Client: The residue that stands out on this target is a phenylalanine in a loop, the first of two in a row, with a run of prolines right behind them. The target is a bacterial tetratricopeptide repeat protein, perhaps one domain of it, and the binder is a 93-residue minibinder. Here are both starting sequences.
Target: MKEYMNTQELAEYLGIDDKTVAGFFPPPPSFKLGEFEKYKKSDVDRWVDELNIEQAELKMISALDDLENAKLKLRDKEYEEATKLIKKSILYYAKDPNSHFVYGYILARLEKWTDSETELRKALKLNPKADWRDEAAYQITLCQKALGTFHAKNE
Starting binder: SMIIQFMIQMLIKLRSMILKMVENGYPKEVIEELIREYIRVVKRIMRRLKPSDEEYKKLKKVLKKLKELLKAVKEGEDIDYNEAFKDILKELQ

Structure prediction before any mutation:
């Protein structure tokens, strides 16, 4: 059995798709060997052993609730409270595209244009086909215009 | 999705625990109860979803396969758990 695995070998070991490996919270432990990300089998096995499913369920539910409550606060233009809630959701599930979209949207309302564009692009990278993808793209153009970096094709 | 990622982690954990129980000679009734516990988790999460949600449809398929696995354990079948869980995990990916 191979003690050191690349991402494809880890995915095969766990019985999942390569892209799913990147989506875990917490992520499987890894290290760099040159340019390559590697996983030690014993570290991964310990990571599985240390998963607490009851705690993970509670964290997932809490993160879902924080996301929904952040959207409600955003709707009501309570941007500081929305920020607190969305940051808690991201803390629990850092790779959730919906949370990064909501956070980027809030940041644009706060006129934090650089941070907003960063979060909105992260959201689109995590889910390019999301229902909010056109709104994210629009908010990115608003950020670019505010920053003076927007270049329309005919401008 | 948060729910799908949690389910994948849950299934990876369940597989690991079952394989250790088999390796350590645990009676099948312990394995059955563990599978039943995880079936209850799936059902609990499905109640937060609408039947029209893509996540619900995926979890319904996972639930069906977990029930089939439970039946196989109860009947004393010789089970390749790595293959069984590979099959179940495909429903989420």
């Amino acid at each position: 059995m191979k003690e050191y695995m690349n991402t494809q070998e880890l995915a095969e070991y766990l019985g999942i798709d390569d892209k799913t490996v990147a989506g875990f919270f917490p992520p499987p432990p890894s290290f760099k060997l040159g340019e390559f990300e590697k996983y030690k089998k014993s570290d991964v096995d310990r990571w599985v052993d240390e998963l607490n499913i009851e705690q993970a369920e509670l964290k997932m539910i809490s993160a879902l609730d924080d996301l929904e409550n952040a959207k409600l606060k955003l709707r009501d233009k309570e941007y500081e409270e929305a920020t607190k809630l969305i940051k808690k959701s991201i803390l629990y599930y850092a790779k959730d595209p919906n949370s990064h979209f909501v956070y980027g949207y809030i940041l644009a309302r706060l006129e934090k244009w650089t941070d907003s564009e960063t979060e909105l692009r992260k959201a689109l990278k995590l889910n390019p086909k999301a229902d909010w993808r056109d709104e994210a793209a629009y908010q990115i153009t608003l950020c670019q215009k505010a920053l003076g970096t927007f270049h329309a094709k005919n401008e | 999705s948060m729910i799908i990622q949690f389910m994948i982690q849950m299934l990876i954990k369940l597989r690991s625990m079952i394989l250790k129980m088999v390796e350590n000679g645990y009676p099948k009734e312990v394995i059955e109860e563990l599978i039943r516990e995880y079936i209850r988790v799936v059902k609990r999460i499905m109640r937060r979803l609408k039947p029209s949600d893509e996540e619900y449809k995926k979890l319904k398929k996972v639930l069906k396969k977990l029930k089939e696995l439970l039946k196989a354990v109860k009947e004393g079948e010789d089970i390749d758990y790595n293959e069984a869980f590979k099959d179940i995990l495909k429903e989420l990916q």
What does the binder do with that phenylalanine?

Consultant: It is the target's F24, a large aromatic side chain offered to the binder's helix 1. In the starting model, binder residues I8, Q9 and I12 all rest against it. Farther along, helix 1 meets a greasy patch of the target around M60, L64 and Y93, while helix 2 lies near the target's acidic E54, E57 and D65. Nothing here is measured: the structures are modelled, and each effect on binding is a computed judgement, taken from how a structure prediction model rated the interface.

Client: Start near the beginning of helix 1. What happens with M2->S + M10->V?

Consultant: M2->S + M10->V is expected to be a much weaker binder, so the starting design remains the best design so far. M2 lies against the target's A63, L64, Y93 and D96; S2 keeps only Y93. V10 still touches the target's I53, as M10 did. The likelier cost is the small, polar serine on a greasy patch, though the two swaps were not separated.

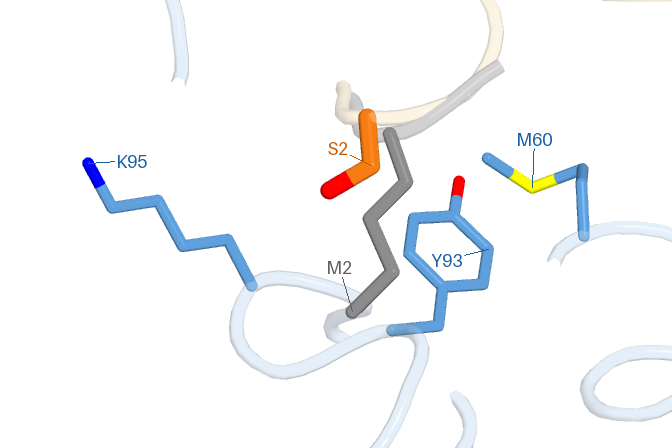
The M2->S swap near the target's M60, Y93 and K95, with the old side chain in gray, the new one in orange and the target's residues in blue. The close-ups each come from a single predicted structure, whose polar contacts are dashed; only those that persist from model to model count as bonds in the text.

Client: Next, two glutamines on helix 1 become acids: Q5->E + Q9->D.

Consultant: The predicted effect of Q5->E + Q9->D is strongly negative, and neither swap is kept. The Q5 side chain hydrogen-bonds to the backbone of the target's G23 and also touches Y93; Q9 bonds to the backbone of F25 and rests on F24. The mutant's model is too uncertain to show what replaces those contacts. Negative charge probably suits this largely uncharged stretch poorly, but the blame can't be divided between the two.

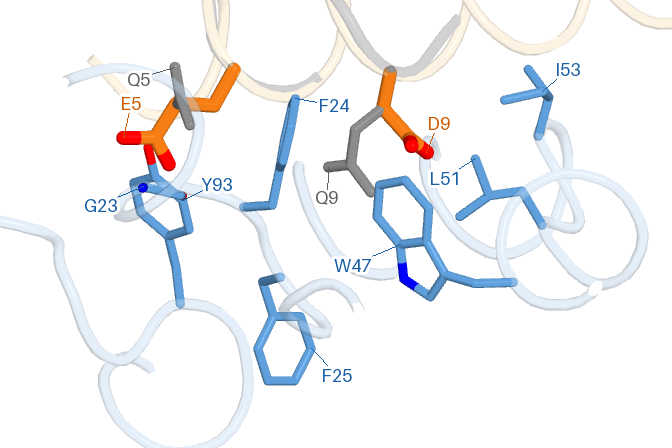
The Q5->E and Q9->D swaps laid onto the earlier design's pose, near the target's G23, F24, F25 and Y93.

Client: Over on helix 2, how about E37->L + R44->Y?

Consultant: E37->L + R44->Y scores far below the best design so far, which stays unchanged. E37 sits close to the target's E54, a like charge, so losing it might have seemed harmless. R44 forms a salt bridge with the target's E57, which an uncharged tyrosine cannot do. That loss may explain the drop, but the new arrangement is not modelled reliably and the swaps came together.

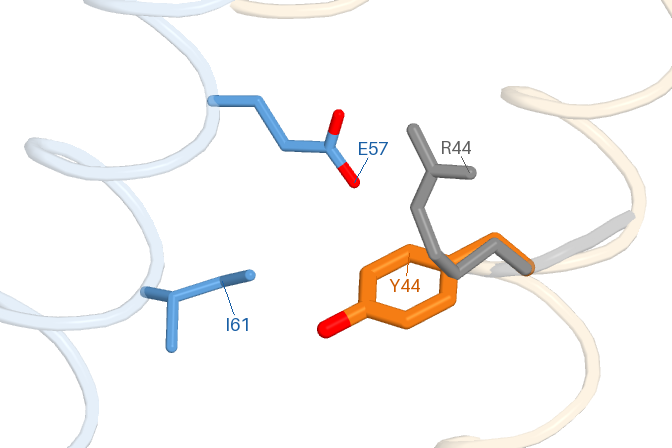
The R44->Y swap laid onto the earlier design's pose, beside the target's E57 and I61.

Client: And K13->A + R44->F, one swap on each of the two helices?

Consultant: K13->A + R44->F is expected to reduce affinity by a wide margin, and it is set aside. The K13 side chain hydrogen-bonds to the backbone of the target's V48, D49 and L51, and its length also lies along V48, L51 and I53. Alanine is too short and has no polar group to offer, while phenylalanine gives up the salt bridge to E57. Either loss could matter, and the model doesn't settle which.

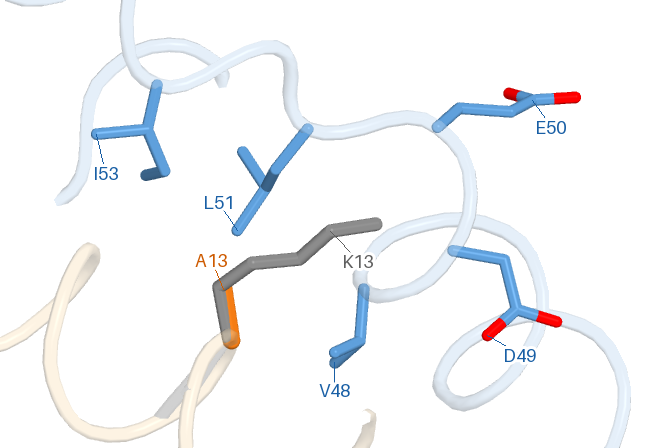
The K13->A swap laid onto the earlier design's pose, near the target's V48, D49, L51 and I53.

Client: What if position 44 keeps its positive charge, in I12->K + R44->K?

Consultant: I12->K + R44->K also has a large negative predicted effect, so I12 and R44 both stay. I12 nestles against the target's L14, F24 and V48, a greasy setting where a charged lysine is likely to be unwelcome. K44 could in principle still pair with E57, which makes it the less obvious culprit. No dependable pose is available to check either idea.

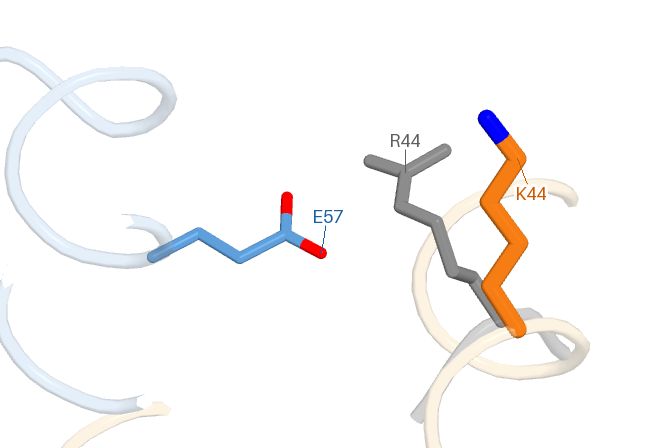
The R44->K swap laid onto the earlier design's pose, facing the target's E57.

Client: Then a greasy replacement at 12, with a change near the end of the chain: I12->M + Q93->V.

Consultant: I12->M + Q93->V scores below the best design so far, a plain drop, and is not carried forward. M12 still meets the target's L14 and F24 but trades V48 for W47. Q93 had touched I16 and D17 and hydrogen-bonded to the backbone of D17 and to T20; V93 holds none of that. Valine's side chain cannot hydrogen-bond, which may account for part of the loss.

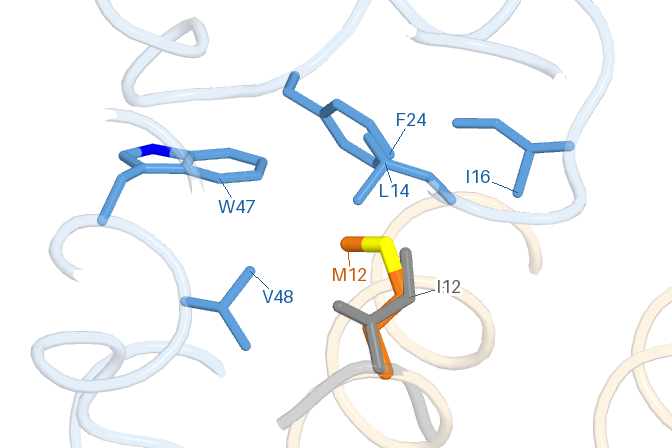
The I12->M swap near the target's L14, F24, W47 and V48.

Client: How does R15->K + M17->Q fare, still on helix 1?

Consultant: R15->K + M17->Q comes out about level, and the best design so far keeps R15 and M17. The K15 side chain still hydrogen-bonds to the backbone of the target's L14, though it no longer rests on that residue. Position 17 has no steady target contact with either side chain. Lysine is also long and positively charged, which probably lets it stand in for arginine.

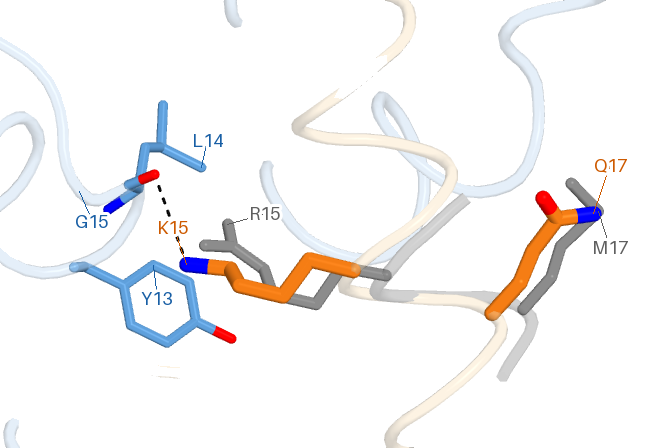
The R15->K and M17->Q swaps near the target's Y13, L14 and G15.

Client: Back to the greasy patch, with M2->I + F6->N.

Consultant: M2->I + F6->N is expected to be a far weaker binder, and both original residues remain. I2 gains a backbone-to-backbone hydrogen bond with the target's Y92 and touches Y92 and Y93, but it leaves A63, L64 and D96. F6 had filled a space between I53, A56, E57 and M60; N6 reaches only A56 and M60. Polar asparagine is probably a poor substitute for a large aromatic there, although the pair doesn't isolate it.

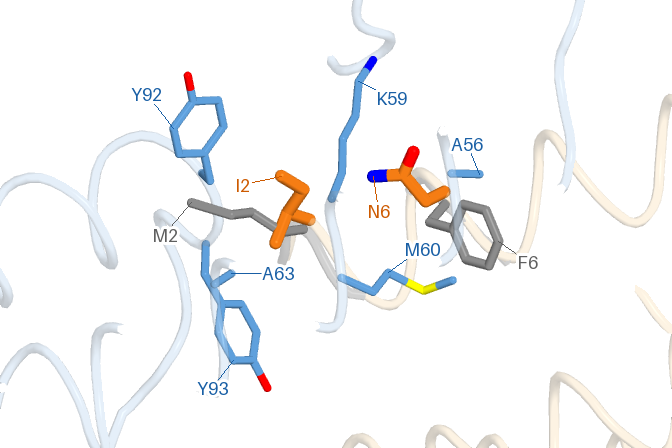
The M2->I and F6->N swaps near the target's A56, M60, A63, Y92 and Y93.

Client: What about the very first residue together with helix 2, S1->K + E37->P?

Consultant: The predicted effect of S1->K + E37->P is strongly negative, so neither swap goes forward. The backbone of S1 hydrogen-bonds to the target's Y93, while K1 only grazes that residue. P37 has no steady target contact, but proline tends to disrupt helices, and this one falls within helix 2. That is a plausible cause, not a proven one.

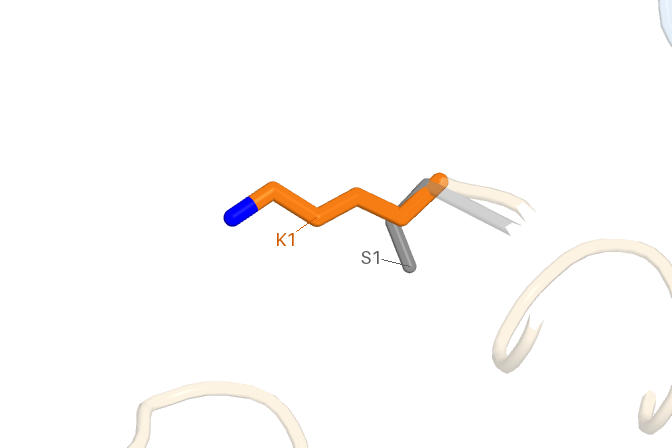
The S1->K swap at the start of the binder, with no target residue close enough to be drawn.

Client: And K20->W + Y38->M?

Consultant: K20->W + Y38->M scores far below the best design so far, which is left as it was. K20 makes a salt bridge with the target's D49 and Y38 lies against I53; W20 and M38 hold no steady contact with the target. Tryptophan carries no charge to pair with D49, so that loss may contribute. The separate shares are unknown.

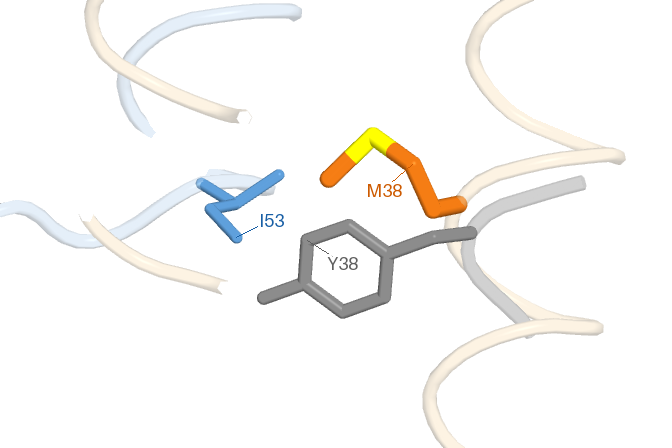
The Y38->M swap near the target's I53.

Client: Here is a gentler pair on helix 1: Q5->N + I18->A.

Consultant: Q5->N + I18->A is expected to be a stronger binder, a plain gain, and it becomes the best design so far, with both swaps carried forward. The N5 side chain keeps the hydrogen bond to the backbone of the target's G23 and still touches G23 and Y93. Position 18 has no steady target contact before or after. The contacts barely change, so they don't explain the gain or say which swap earned it.

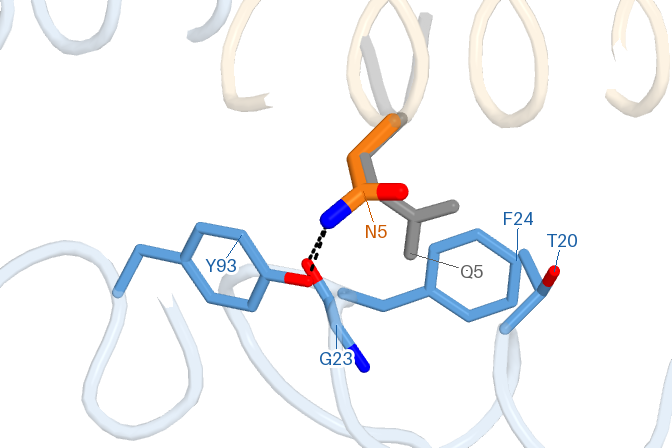
The Q5->N swap near the target's T20, G23, F24 and Y93.

Client: Building on that, what does Q9->L + R48->F do?

Consultant: Q9->L + R48->F makes little predicted difference, and Q9 and R48 are retained. L9 gives up the hydrogen bond to the backbone of the target's F25 but spreads over F24, P26, W47 and L51. F48 still touches I61 but loses the salt bridge to D65. A greasy gain may be offsetting a lost charge pair, though that balance is a guess.

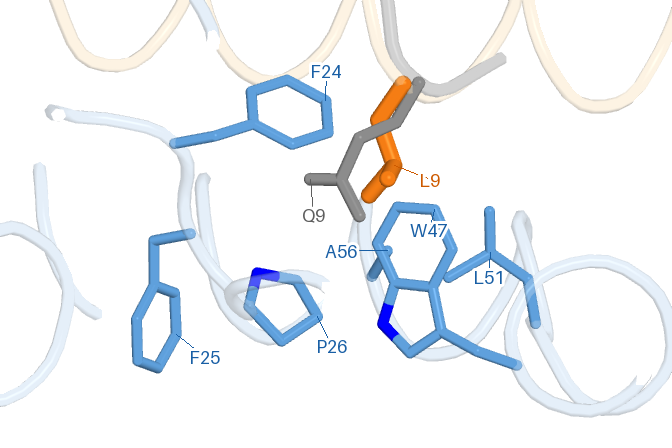
The Q9->L swap near the target's F24, F25, P26, W47 and L51.

Client: Does trimming position 10 matter, in M10->A + K50->R?

Consultant: M10->A + K50->R is predicted to bind about as well as the best design so far, which does not change. A10 still touches the target's I53, as M10 does. Position 50 lies in a loop without steady target contact, and arginine keeps lysine's positive charge. With so little altered, a level result is unsurprising.

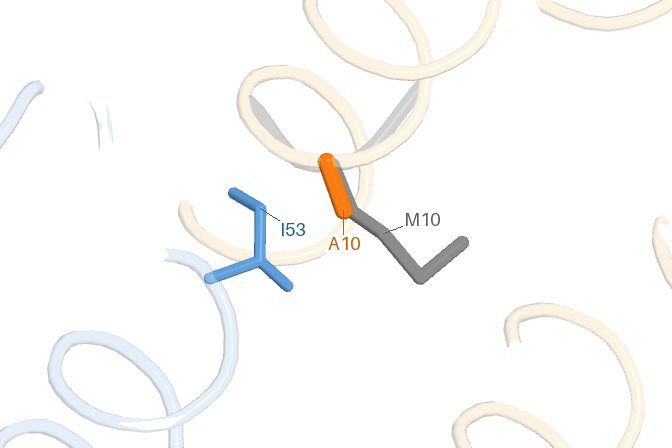
The M10->A swap beside the target's I53.

Client: Position 15 again, now with a partner on helix 2: R15->N + V41->I.

Consultant: R15->N + V41->I is expected to reduce affinity sharply, so R15 and V41 stay. The R15 side chain hydrogen-bonds to the backbone of the target's L14 and rests on it. Asparagine is shorter and uncharged, unlike the lysine that held level here in its own pairing. V41 only brushes E57, so it looks less suspect, but the model gives no trustworthy view of the mutant's contacts.

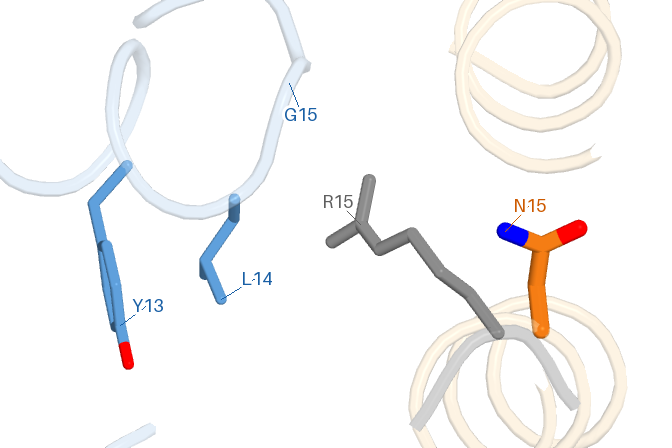
The R15->N swap laid onto the earlier design's pose, near the target's Y13, L14 and G15.

Client: Now N5->T + R48->I.

Consultant: N5->T + R48->I scores roughly even with the best design so far, and neither swap is adopted. T5 loses the hydrogen bond to the backbone of the target's G23 but touches F24 and Y93. I48 gives up I61 and the salt bridge to D65 for a faint contact with L64. M2 also picks up L67, which may compensate a little.

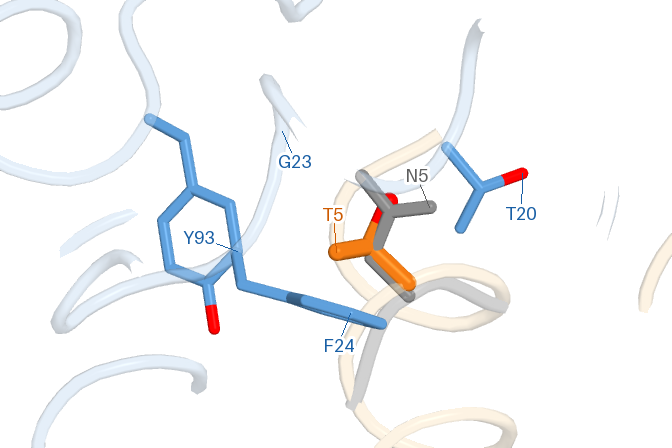
The N5->T swap near the target's T20, G23, F24 and Y93.

Client: What if position 2 becomes aromatic, in M2->F + Q9->L?

Consultant: M2->F + Q9->L lands about even too, leaving M2 and Q9 in place. F2 keeps every target contact of M2 and adds M60, L67, S89 and Y92. L9 again covers F24, P26, W47 and L51. Large greasy side chains evidently fit the modelled site, yet the wider contact brings no clear predicted gain, and the contacts don't say why.

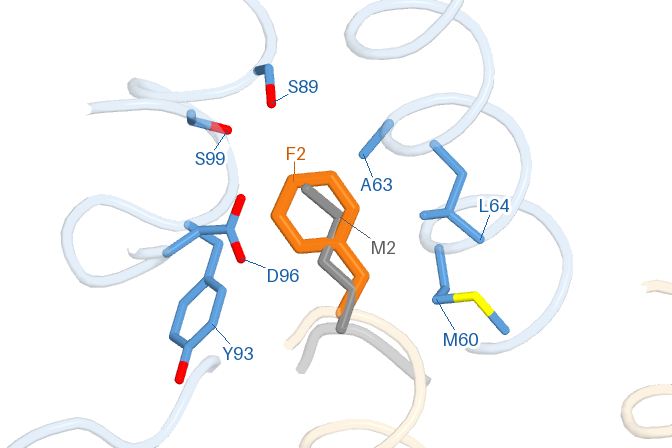
The M2->F swap near the target's M60, A63, L64, S89, Y93 and D96.

Client: And Q9->L + Y81->F?

Consultant: Q9->L + Y81->F is expected to enhance affinity, a plain improvement, so both swaps join the best design so far. L9 makes the same contacts with the target's F24, P26, W47 and L51, and R15 gains a hydrogen bond to the backbone of Y13. Position 81, on helix 4, has no steady target contact either way. Leucine suits these greasy neighbors, but it only held level in its other pairings, so the contacts alone don't account for the gain.

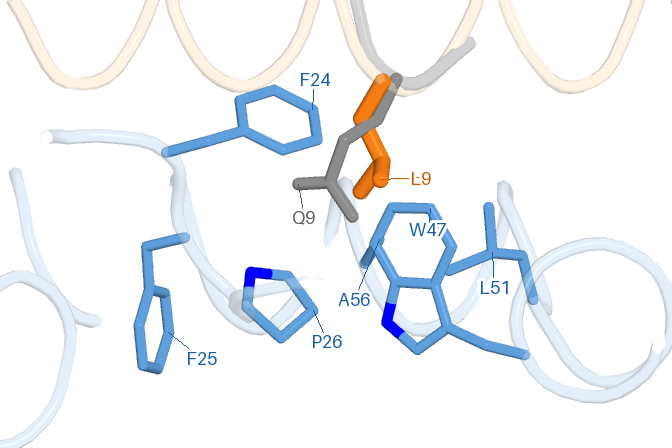
The Q9->L swap near the target's F24, F25, P26, W47 and L51.

Client: Which design is best overall, then?

Consultant: The one carrying Q5->N, I18->A, Q9->L and Y81->F, which is predicted to bind better than the starting design.
Best design: SMIINFMILMLIKLRSMALKMVENGYPKEVIEELIREYIRVVKRIMRRLKPSDEEYKKLKKVLKKLKELLKAVKEGEDIDFNEAFKDILKELQ

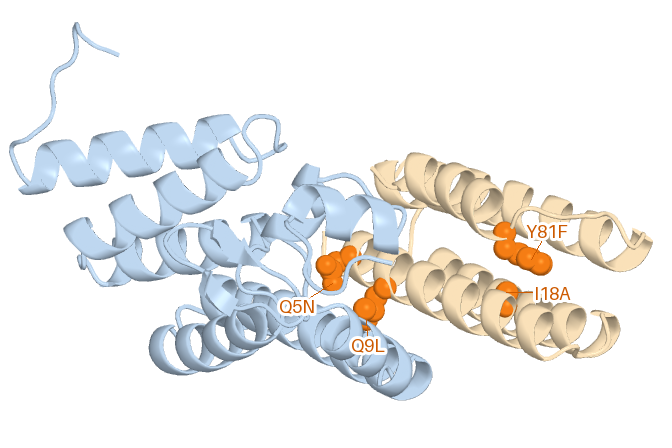
The whole final complex, with the target in pale blue, the binder in pale orange and the changed side chains as orange spheres.

Client: So what does this target want from a binder?

Consultant: The predictions favor a greasy face on helix 1, edged with long basic side chains. Position 2 calls for a large greasy residue: methionine and phenylalanine hold up, while the mutants with serine or isoleucine fall far behind. Phenylalanine at 6 and isoleucine at 12 look worth keeping, and lysine at 12 is a poor bet. Leucine at 9 covers the target's F24 and W47, with a benefit that depends on its partner swap. Position 5 favors a small polar residue such as asparagine, and threonine is tolerated; acids at 5 and 9 together are best avoided.

Client: And the charged positions?

Consultant: Keep K13 and a long basic residue at 15, both reaching the target's backbone, and K20 opposite D49. R44 faces E57, and every mutant that replaces it scores far lower, though always alongside another swap. R48 seems more forgiving, since two mutants without its charge stay level. Position 10 tolerates alanine. Proline at 37 is a risk within a helix, and Q93 is better left polar. Because every mutant pairs two swaps, these are leanings from predictions, and whether any of the designs really binds is still unknown.